# Reading an acidic helical surface with an antibody Fv

The surface to picture is made mostly of helices. Acidic side chains crowd its middle, an arginine sits among them, and greasy patches lie toward the edges. It belongs to a sigma factor-like helix-turn-helix DNA-binding protein from Flavobacteriaceae, and the binder covering it is an antibody Fv, with a heavy chain (VH) and a light chain (VL).

Target: MKTYSYDVPQDIFIRYQKAFEQVLDARHYEILRLRVEDGLGFSEIAKLYGLSTEYIRQCAELTFETLEQTGYVGKRVISK

Starting antibody, VH then VL: VH: EVQLVESGGGLVQPKGSLKLSCAASGFTNDDYRMNWVRQAPGKGLEWVARIFTELIAYVTYYADSVKDRFTISRDDSQSMLYLQMNNLKTEDTAMYYCVRRNGNYWGQGTSVTVSS VL: DIQMTQSPASLSASVGETVTITCRASGNVDNNLAWFQQKQGKSPQLLVYNTYYLKDGVPSRFSGSGSGTQYSLKINSLQPEDFGSYYCQHNKGLAKTFGGGTKLEIK

A model of the two together, with the target as the first chain:
Amino acid sequence: MKTYSYDVPQDIFIRYQKAFEQVLDARHYEILRLRVEDGLGFSEIAKLYGLSTEYIRQCAELTFETLEQTGYVGKRVISK
Amino acid sequence: EVQLVESGGGLVQPKGSLKLSCAASGFTNDDYRMNWVRQAPGKGLEWVARIFTELIAYVTYYADSVKDRFTISRDDSQSMLYLQMNNLKTEDTAMYYCVRRNGNYWGQGTSVTVSS
Amino acid sequence: DIQMTQSPASLSASVGETVTITCRASGNVDNNLAWFQQKQGKSPQLLVYNTYYLKDGVPSRFSGSGSGTQYSLKINSLQPEDFGSYYCQHNKGLAKTFGGGTKLEIK
């Protein structure tokens, strides 16, 4: 069973963060910043927002898909 | 030009209170996480508190050494960051710095001395 | 909480030498590691963020490296303006913790 990484690479975020701020929903951009700049996992971010971990994970996946559609990232296989 | 200017430091007795302020300019304050960092005379840096943005309801987090005694807050309409310090101890004596985000900008600091 | 152990605490070196300062974290910080410089009587300034990335305006003679629990700051060809104190800081999670500092003195 294939699974994919939906993590935005740290170097890609640092290089394009101003563009990402303009193309992403503000909450989705902040979640991305929390993951890259603060090293927070989904459960920690969920606690900050008072939301479920699954909801935060879905926000991160939507962010990745948006950035993939605009050409900034590509899916990477993390298990085969 | 980004500027951070701290004020409100001074001499205070143990168990006393003091409120520090930081005036921010040159950026839209509500877009950035803010911190207080302190440095005791002749010692290293110690992170004190952080406050996030309106997007996550201004969540705060504190170093254990100041938890329940210090309160970080902000007023984005006036571009201000605050540190309310209660029940002060001599070990709180330090230069206090206002720090933006990941430390990309620092103020020049305001000095607090807690002494009987 | 993740603790940072910075070494050495002090270091004497001459202009033109290359020096390395290290930090060890008590747990994995996933490259969420910054380096700061503080010159005598001045506020600290950011040098390196996320292990490898120089803040704009920082000379290329500074470089950061590491992963997991082990991180280093290297300063090639020391200049007179490089003497002062250096601090690492982890940014993993909600707490931020500085290392104890390294005082870099002219020999």
């Amino acid at each position: 069973m294939k699974t994919y990484s939906y993590d935005v690479p740290q170097d890609i975020f640092i290089r394009y963060q101003k563009a990402f701020e303009q193309v992403l929903d503000a909450r989705h951009y902040e979640i991305l910043r929390l993951r890259v700049e603060d090293g927070l996992g989904f459960s920690e971010i969920a606690k900050l927002y008072g939301l479920s971990t699954e909801y935060i994970r879905q926000c991160a996946e939507l962010t990745f898909e948006t950035l993939e559609q605009t050409g900034y990232v590509g899916k990477r296989v993390i298990s085969k | 030009e980004v500027q951070l200017v701290e004020s409100g430091g001074g001499l205070v007795q143990p168990k006393g209170s003091l409120k520090l302020s930081c005036a921010a300019s040159g950026f839209t304050n509500d877009d950035y996480r803010m911190n207080w960092v302190r440095q005791a005379p002749g010692k290293g840096l110690e992170w004190v508190a952080r406050i996030f943005t309106e997007l996550i309801a201004y969540v705060t987090y504190y170093a254990d050494s100041v938890k329940d005694r210090f309160t970080i807050s902000r007023d984005d309409s006036q571009s201000m960051l605050y540190l309310q310090m209660n029940n002060l101890k001599t070990e709180d004596t330090a230069m206090y710095y206002c720090v933006r985000r990941n430390g990309n900008y620092w103020g020049q600091g305001t000095s607090v001395t807690v002494s009987s | 909480d993740i603790q940072m152990t910075q070494s050495p605490a002090s270091l004497s070196a001459s202009v033109g030498e290359t020096v390395t300062i290290t930090c060890r974290a008590s747990g994995n910080v996933d490259n969420n590691l910054a380096w700061f410089q503080q010159k005598q009587g001045k506020s600290p300034q950011l040098l390196v963020y996320n292990t490898y990335y120089l803040k704009d305006g920082v000379p290329s003679r500074f470089s950061g490296s590491g992963s997991g629990t082990q991180y280093s700051l290297k300063i090639n060809s020391l200049q007179p303006e490089d003497f002062g104190s250096y601090y690492c800081q982890h940014n993993k999670g909600l707490a931020k913790t500085f290392g104890g500092g390294t005082k870099l003195e002219i020999k």

Residues are numbered sequentially along each chain. The structures here are computed, and so is the direction of every binding change; no measurement has confirmed either.

In the starting model, VH covers the acidic middle. Its Arg33 and Arg50 form salt bridges with the target's Asp38, and Arg33 also reaches Glu30 and Glu37. VH Ile56 rests against the target's Tyr49. On the other side, VL Tyr49 and Tyr53 lean on the target's Ile14. This is our first baseline. Each variant is built on the current baseline, and replaces it only if it is predicted to bind better.

## Where CDR-H1 meets CDR-L1

The first variant carries two edits, VH Arg33 to Gln in CDR-H1 and VL Asn32 to Tyr in CDR-L1. Binding with this pair is predicted to worsen, so the baseline stays. Arg33 starts with salt bridges to the target's Glu30, Glu37 and Asp38, while Asn32 only grazes the stretch from Val36 to Gly39. The model gives no reliable placement for either new side chain, and the two edits come together, so we can't say which one does the harm.

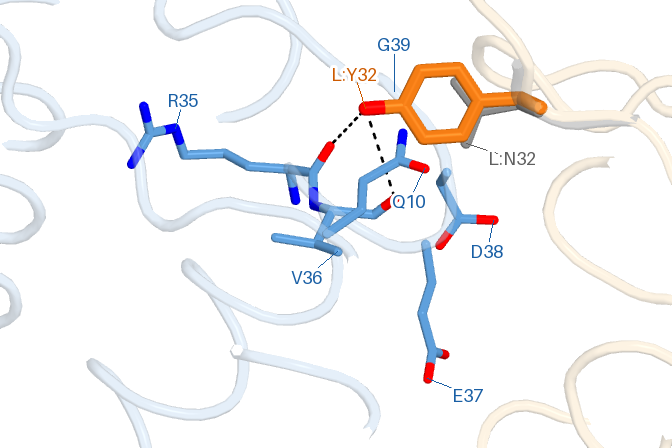
Close-up of VL Asn32 to Tyr, old side chain in gray and new one in orange, with the target's Gln10, Arg35, Val36, Glu37, Asp38 and Gly39 in blue. Only one of the repeated predictions is pictured each time, with dashes for its possible hydrogen bonds; some don't hold up in repeat predictions, and the text doesn't count them.

Now VH Arg33 to Trp, on its own. Following this edit, binding to the target is predicted to be reduced, and the baseline stays. Arginine's salt bridges sit beside a contact with the target's Leu34, and close to the target's own Arg33. Tryptophan's position is not modelled with confidence. A plausible reason is that a big, uncharged ring suits this highly charged patch poorly.

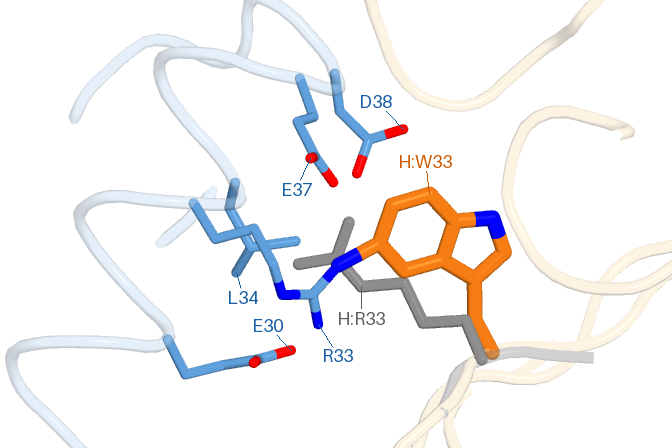
Close-up of VH Arg33 to Trp, with the target's Glu30, Arg33, Leu34, Glu37 and Asp38.

## CDR-H2 at the Tyr49 edge, and the middle again

Let's talk about VH Ile56 to Asp, in CDR-H2. It isn't predicted to change binding much either way, so the baseline stays. Isoleucine touches only the target's Tyr49. Aspartate hydrogen-bonds to that tyrosine and also touches Glu30 and Leu48. Nearby, VH Leu55 picks up contacts with Arg27 and Glu30 but leaves Ala26, and VH Arg33 loses its salt bridge to Glu30. Perhaps the new hydrogen bond is offset by placing a negative charge beside the target's Glu30.

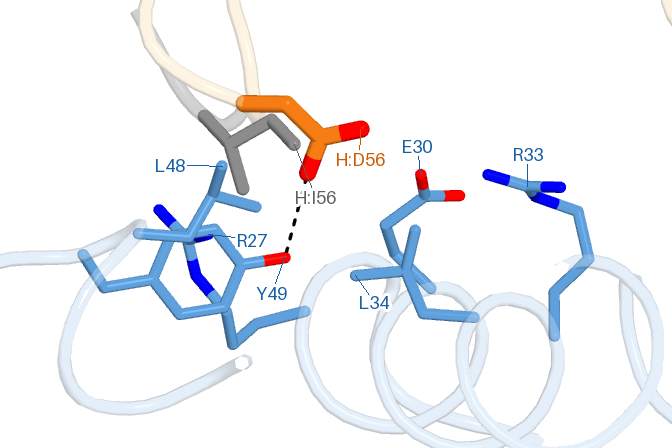
Close-up of VH Ile56 to Asp, with the target's Arg27, Glu30, Arg33, Leu34, Leu48 and Tyr49.

The next variant pairs VH Arg33 to Trp with VL Asn91 to Lys, in CDR-L3. Binding with these two edits is predicted to worsen by a large margin, and the baseline stays. Asn91 has only glancing contact with the target's Glu37, Asp38 and Gly39. Neither new side chain is placed reliably. The tryptophan alone already looks harmful, though less so, which hints that Lys91 adds to the damage. The contacts don't show how.

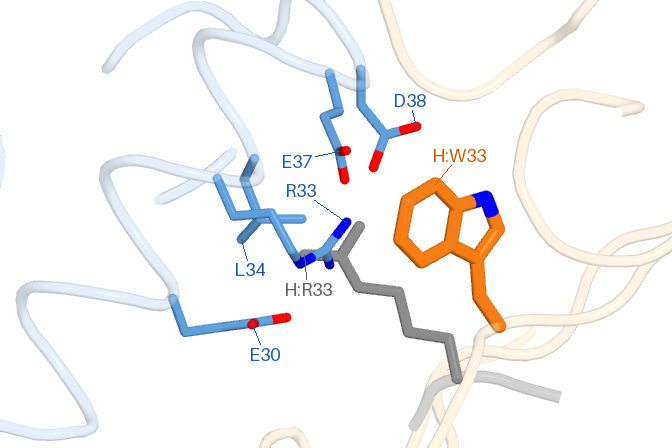
Close-up of VH Arg33 to Trp in the paired variant, with the target's Glu30, Arg33, Leu34, Glu37 and Asp38.

Back to CDR-H2, with VH Ile56 to Leu. Following this edit, binding to the target is predicted to be about unaltered, and the baseline stays. Leucine reaches further than isoleucine does, touching the target's Glu30, Leu34 and Leu48 as well as Tyr49. One greasy side chain has replaced another, though, and that may be why the extra contacts bring no clear gain.

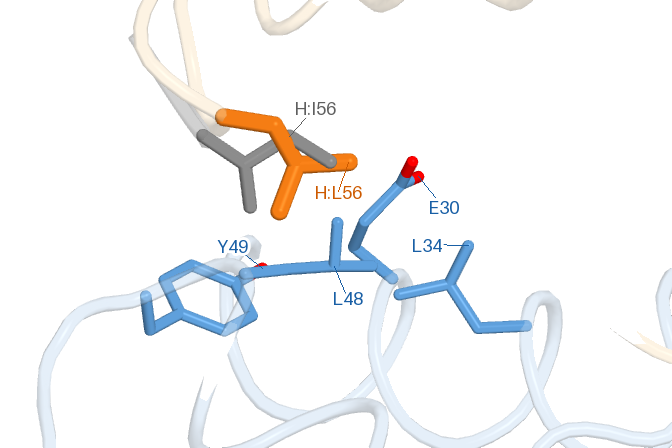
Close-up of VH Ile56 to Leu, with the target's Glu30, Leu34, Leu48 and Tyr49.

## The light-chain loops, with CDR-H2 between them

Let's talk about VL Gly93 to Trp, in CDR-L3. It is predicted to hurt binding to the target badly, so the baseline stays. Gly93 makes a hydrogen bond, backbone to backbone, with the target's Asp38. With tryptophan there, the model no longer offers a dependable placement. Glycine has no side chain, so the likely trouble is sheer bulk where the two backbones meet.

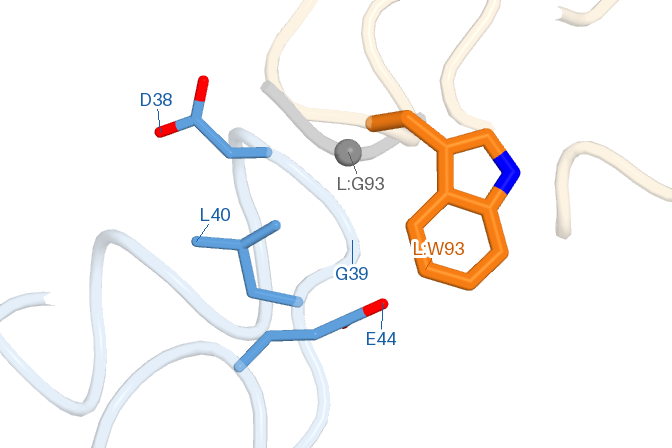
Close-up of VL Gly93 to Trp, with the target's Asp38, Gly39, Leu40 and Glu44.

Across the interface, we try VH Ile56 to Gln. Binding with this edit is predicted to improve, and the variant becomes the new baseline. Glutamine keeps isoleucine's contact with the target's Tyr49 and adds a hydrogen bond to it. VL Asn32 also gains a hydrogen bond to the backbone of Val36, although VH Arg33 loses its salt bridge to Glu30. Compared with aspartate, glutamine probably benefits from being polar without carrying a negative charge toward Glu30.

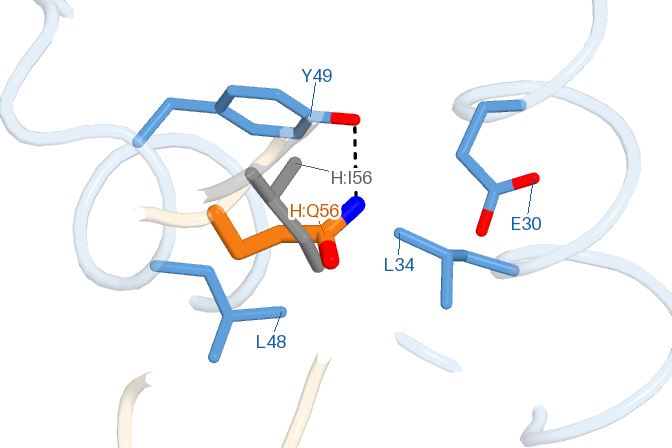
Close-up of VH Ile56 to Gln, with the target's Glu30, Leu34, Leu48 and Tyr49.

On this new baseline comes VL Asn32 to Leu, in CDR-L1. Following this edit, binding to the target is predicted to be reduced, and the baseline stays. Asparagine hydrogen-bonds to the backbone of the target's Val36 and Glu37. Leucine can only rest against Glu37 and Asp38, and VL Asn50 and Lys92 lose backbone hydrogen bonds nearby. The likely reason is that a greasy side chain can't replace those polar contacts.

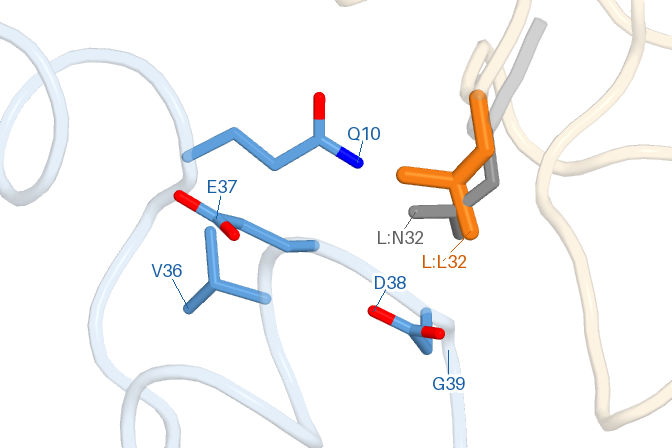
Close-up of VL Asn32 to Leu, with the target's Gln10, Val36, Glu37, Asp38 and Gly39.

## CDR-H3, and CDR-H2 beside it

Let's talk about VH Arg101 to Tyr, in CDR-H3. It is predicted to hurt binding to the target severely, and the baseline stays. Arg101 forms a salt bridge with the target's Glu37, despite sitting near the target's like-charged Arg33. No trustworthy position emerges for the tyrosine. Since tyrosine is uncharged, losing the attraction to the acidic surface is a reasonable suspect.

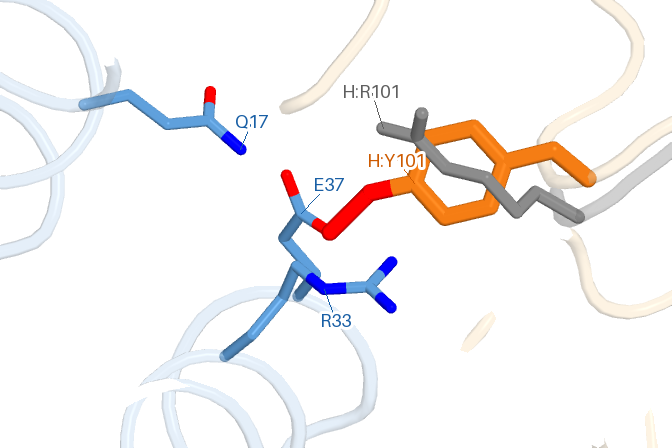
Close-up of VH Arg101 to Tyr, with the target's Gln17, Arg33 and Glu37.

Two CDR-H2 edits now arrive together, VH Leu55 to Ala and VH Ala57 to Asn. Binding with this pair is predicted to improve by a large margin, and the variant becomes the new baseline. Leu55 leans on the target's Glu30, whereas alanine makes only slight contact there. Ala57 has no lasting contact, whereas asparagine hydrogen-bonds to the backbone of Leu48 and Tyr49. Those new bonds probably contribute, even as VH Tyr61 and VL Leu94 let go of Leu48. Still, the two edits are never separated, so neither earns the credit alone.

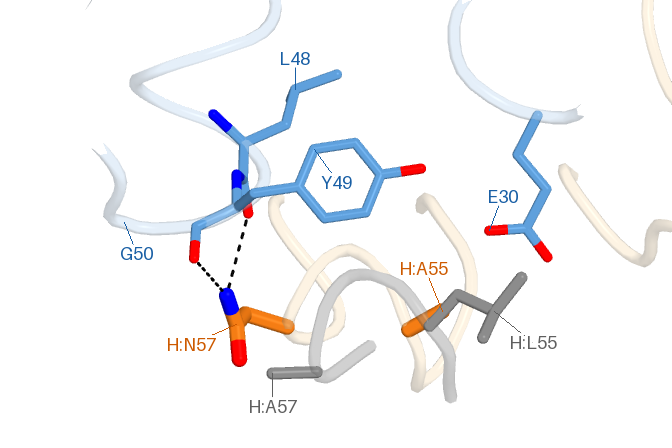
Close-up of VH Leu55 to Ala and VH Ala57 to Asn, with the target's Glu30, Leu48, Tyr49 and Gly50.

Next to Arg101 in CDR-H3, we have VH Asn102 to Ser. Following this edit, binding to the target is predicted to be reduced, so the baseline stays. Asparagine hydrogen-bonds to the backbone of the target's Glu37 and to Asp38. Serine keeps only a faint touch on Glu37. It is polar too, but shorter, and probably can't span the same distance.

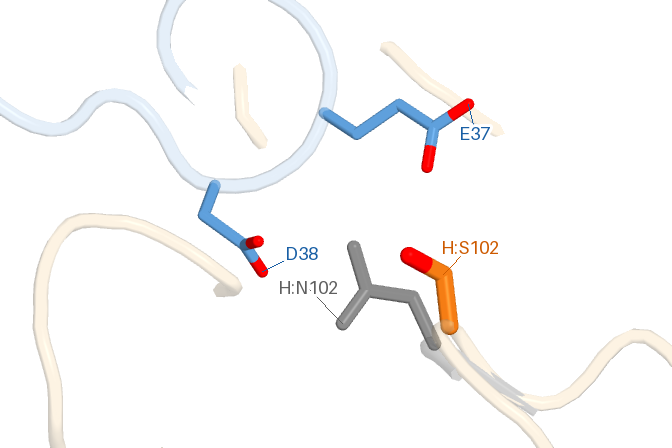
Close-up of VH Asn102 to Ser, with the target's Glu37 and Asp38.

## Around the acidic middle once more

Let's talk about VL Gly93 to Glu. It is predicted to hurt binding to the target badly, and the baseline stays. The glycine again holds its backbone-to-backbone hydrogen bond with the target's Asp38, and again the replacement can't be placed with any assurance. Tryptophan and glutamate differ greatly in chemistry, but both are far larger than glycine, so size remains the simplest explanation.

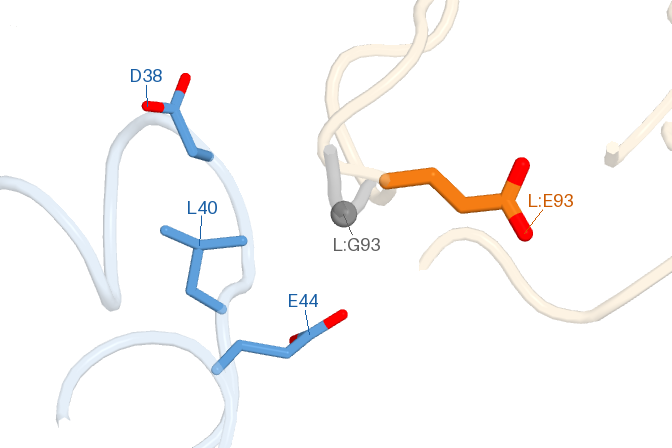
Close-up of VL Gly93 to Glu, laid onto the earlier design's pose, with the target's Asp38, Leu40 and Glu44.

In CDR-H1, the edit is VH Asp30 to Asn. Binding with it is predicted to worsen, and the baseline stays. Asp30 sits near the target's Glu21, negative beside negative, and asparagine has no lasting contact with the target. Removing that repulsion might be expected to help, so the contacts don't explain this result.

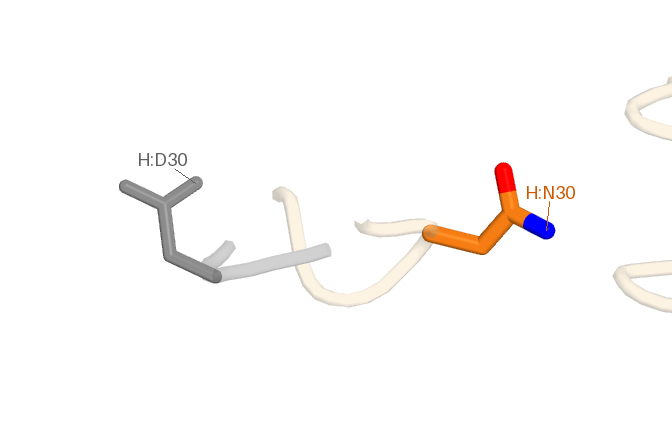
Close-up of VH Asp30 to Asn, with the old binder laid onto the new pose and no target residue close enough to be drawn.

We return to VH position 33, this time with Arg33 to Glu. Following this edit, binding to the target is predicted to be enhanced, and the variant becomes the new baseline. That is surprising at first, because arginine's salt bridges to the target's Glu37 and Asp38 disappear and glutamate sits near the like-charged Asp38. But arginine was also close to the target's own Arg33, and removing that clash of positive charges may help. VH Arg101 shifts its salt bridge from Glu37 to Glu30 and now rests against the target's Arg33.

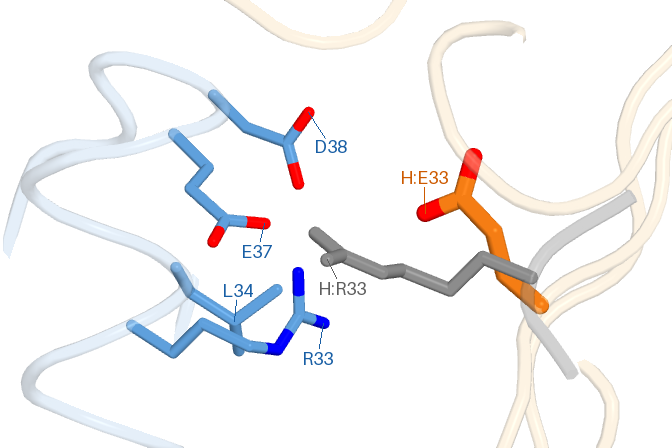
Close-up of VH Arg33 to Glu, with the target's Arg33, Leu34, Glu37 and Asp38.

Let's talk about VH Ala55 to Met, in CDR-H2. It isn't predicted to change binding to the target appreciably, so the baseline stays. Alanine only brushes the target's Tyr49, and so does methionine. The longer, greasy side chain seems to find nothing more to hold.

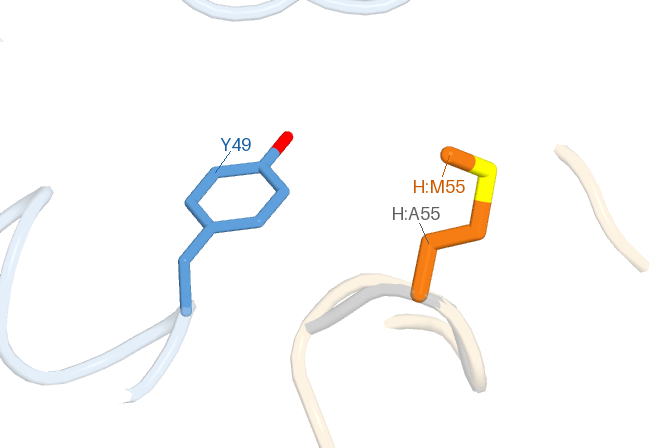
Close-up of VH Ala55 to Met, with the target's Tyr49.

The overall best is therefore the baseline we already hold, with VH Glu33, Ala55, Gln56 and Asn57. It is predicted to bind far better than the starting antibody.

Final antibody, VH then VL: VH: EVQLVESGGGLVQPKGSLKLSCAASGFTNDDYEMNWVRQAPGKGLEWVARIFTEAQNYVTYYADSVKDRFTISRDDSQSMLYLQMNNLKTEDTAMYYCVRRNGNYWGQGTSVTVSS VL: DIQMTQSPASLSASVGETVTITCRASGNVDNNLAWFQQKQGKSPQLLVYNTYYLKDGVPSRFSGSGSGTQYSLKINSLQPEDFGSYYCQHNKGLAKTFGGGTKLEIK

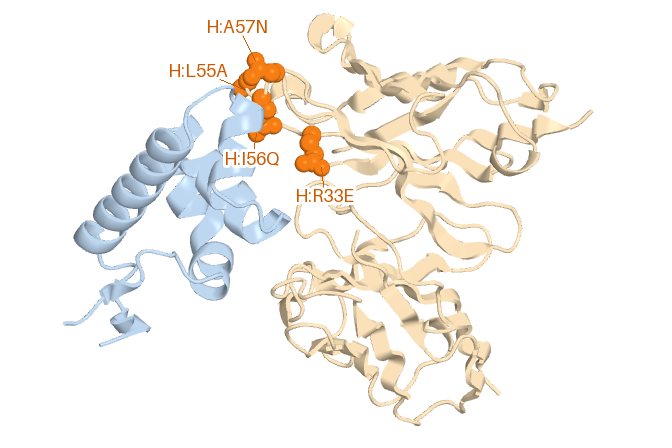
The whole final complex, target in pale blue and binder in pale orange, with the side chains that differ from the start as orange spheres.

## What this target wants from a binder

At the Tyr49 edge, the predictions favor polar, uncharged side chains in CDR-H2. Gln56 reaches the target's Glu30 and Tyr49, and Asn57 holds the backbone of Leu48 and Tyr49. Greasy residues or aspartate at 56 do no better than break even. Position 55 appears to tolerate either alanine or methionine, while the separate value of trimming Leu55 remains unknown.

In the acidic middle, they favor keeping VH Arg101 for its positive charge and Asn102 for its reach. More positive charge isn't automatically better: at VH 33, glutamate is preferred over arginine, while tryptophan is disfavored. Glutamine was tried there only alongside another edit, so its own effect is open. VH Arg50 still bridges to Asp38 in the final model, but no variant tests it. VH Asp30 also seems worth keeping, for reasons the contacts don't reveal.

On the light chain, the predictions favor glycine at 93, where large side chains look very costly, and asparagine over leucine at 32. VL Tyr49 and Tyr53 cover the target's Ile14, and Asn50 hydrogen-bonds to Gln10 and the backbone of Val36. Those three look useful in the model, though they too are untested.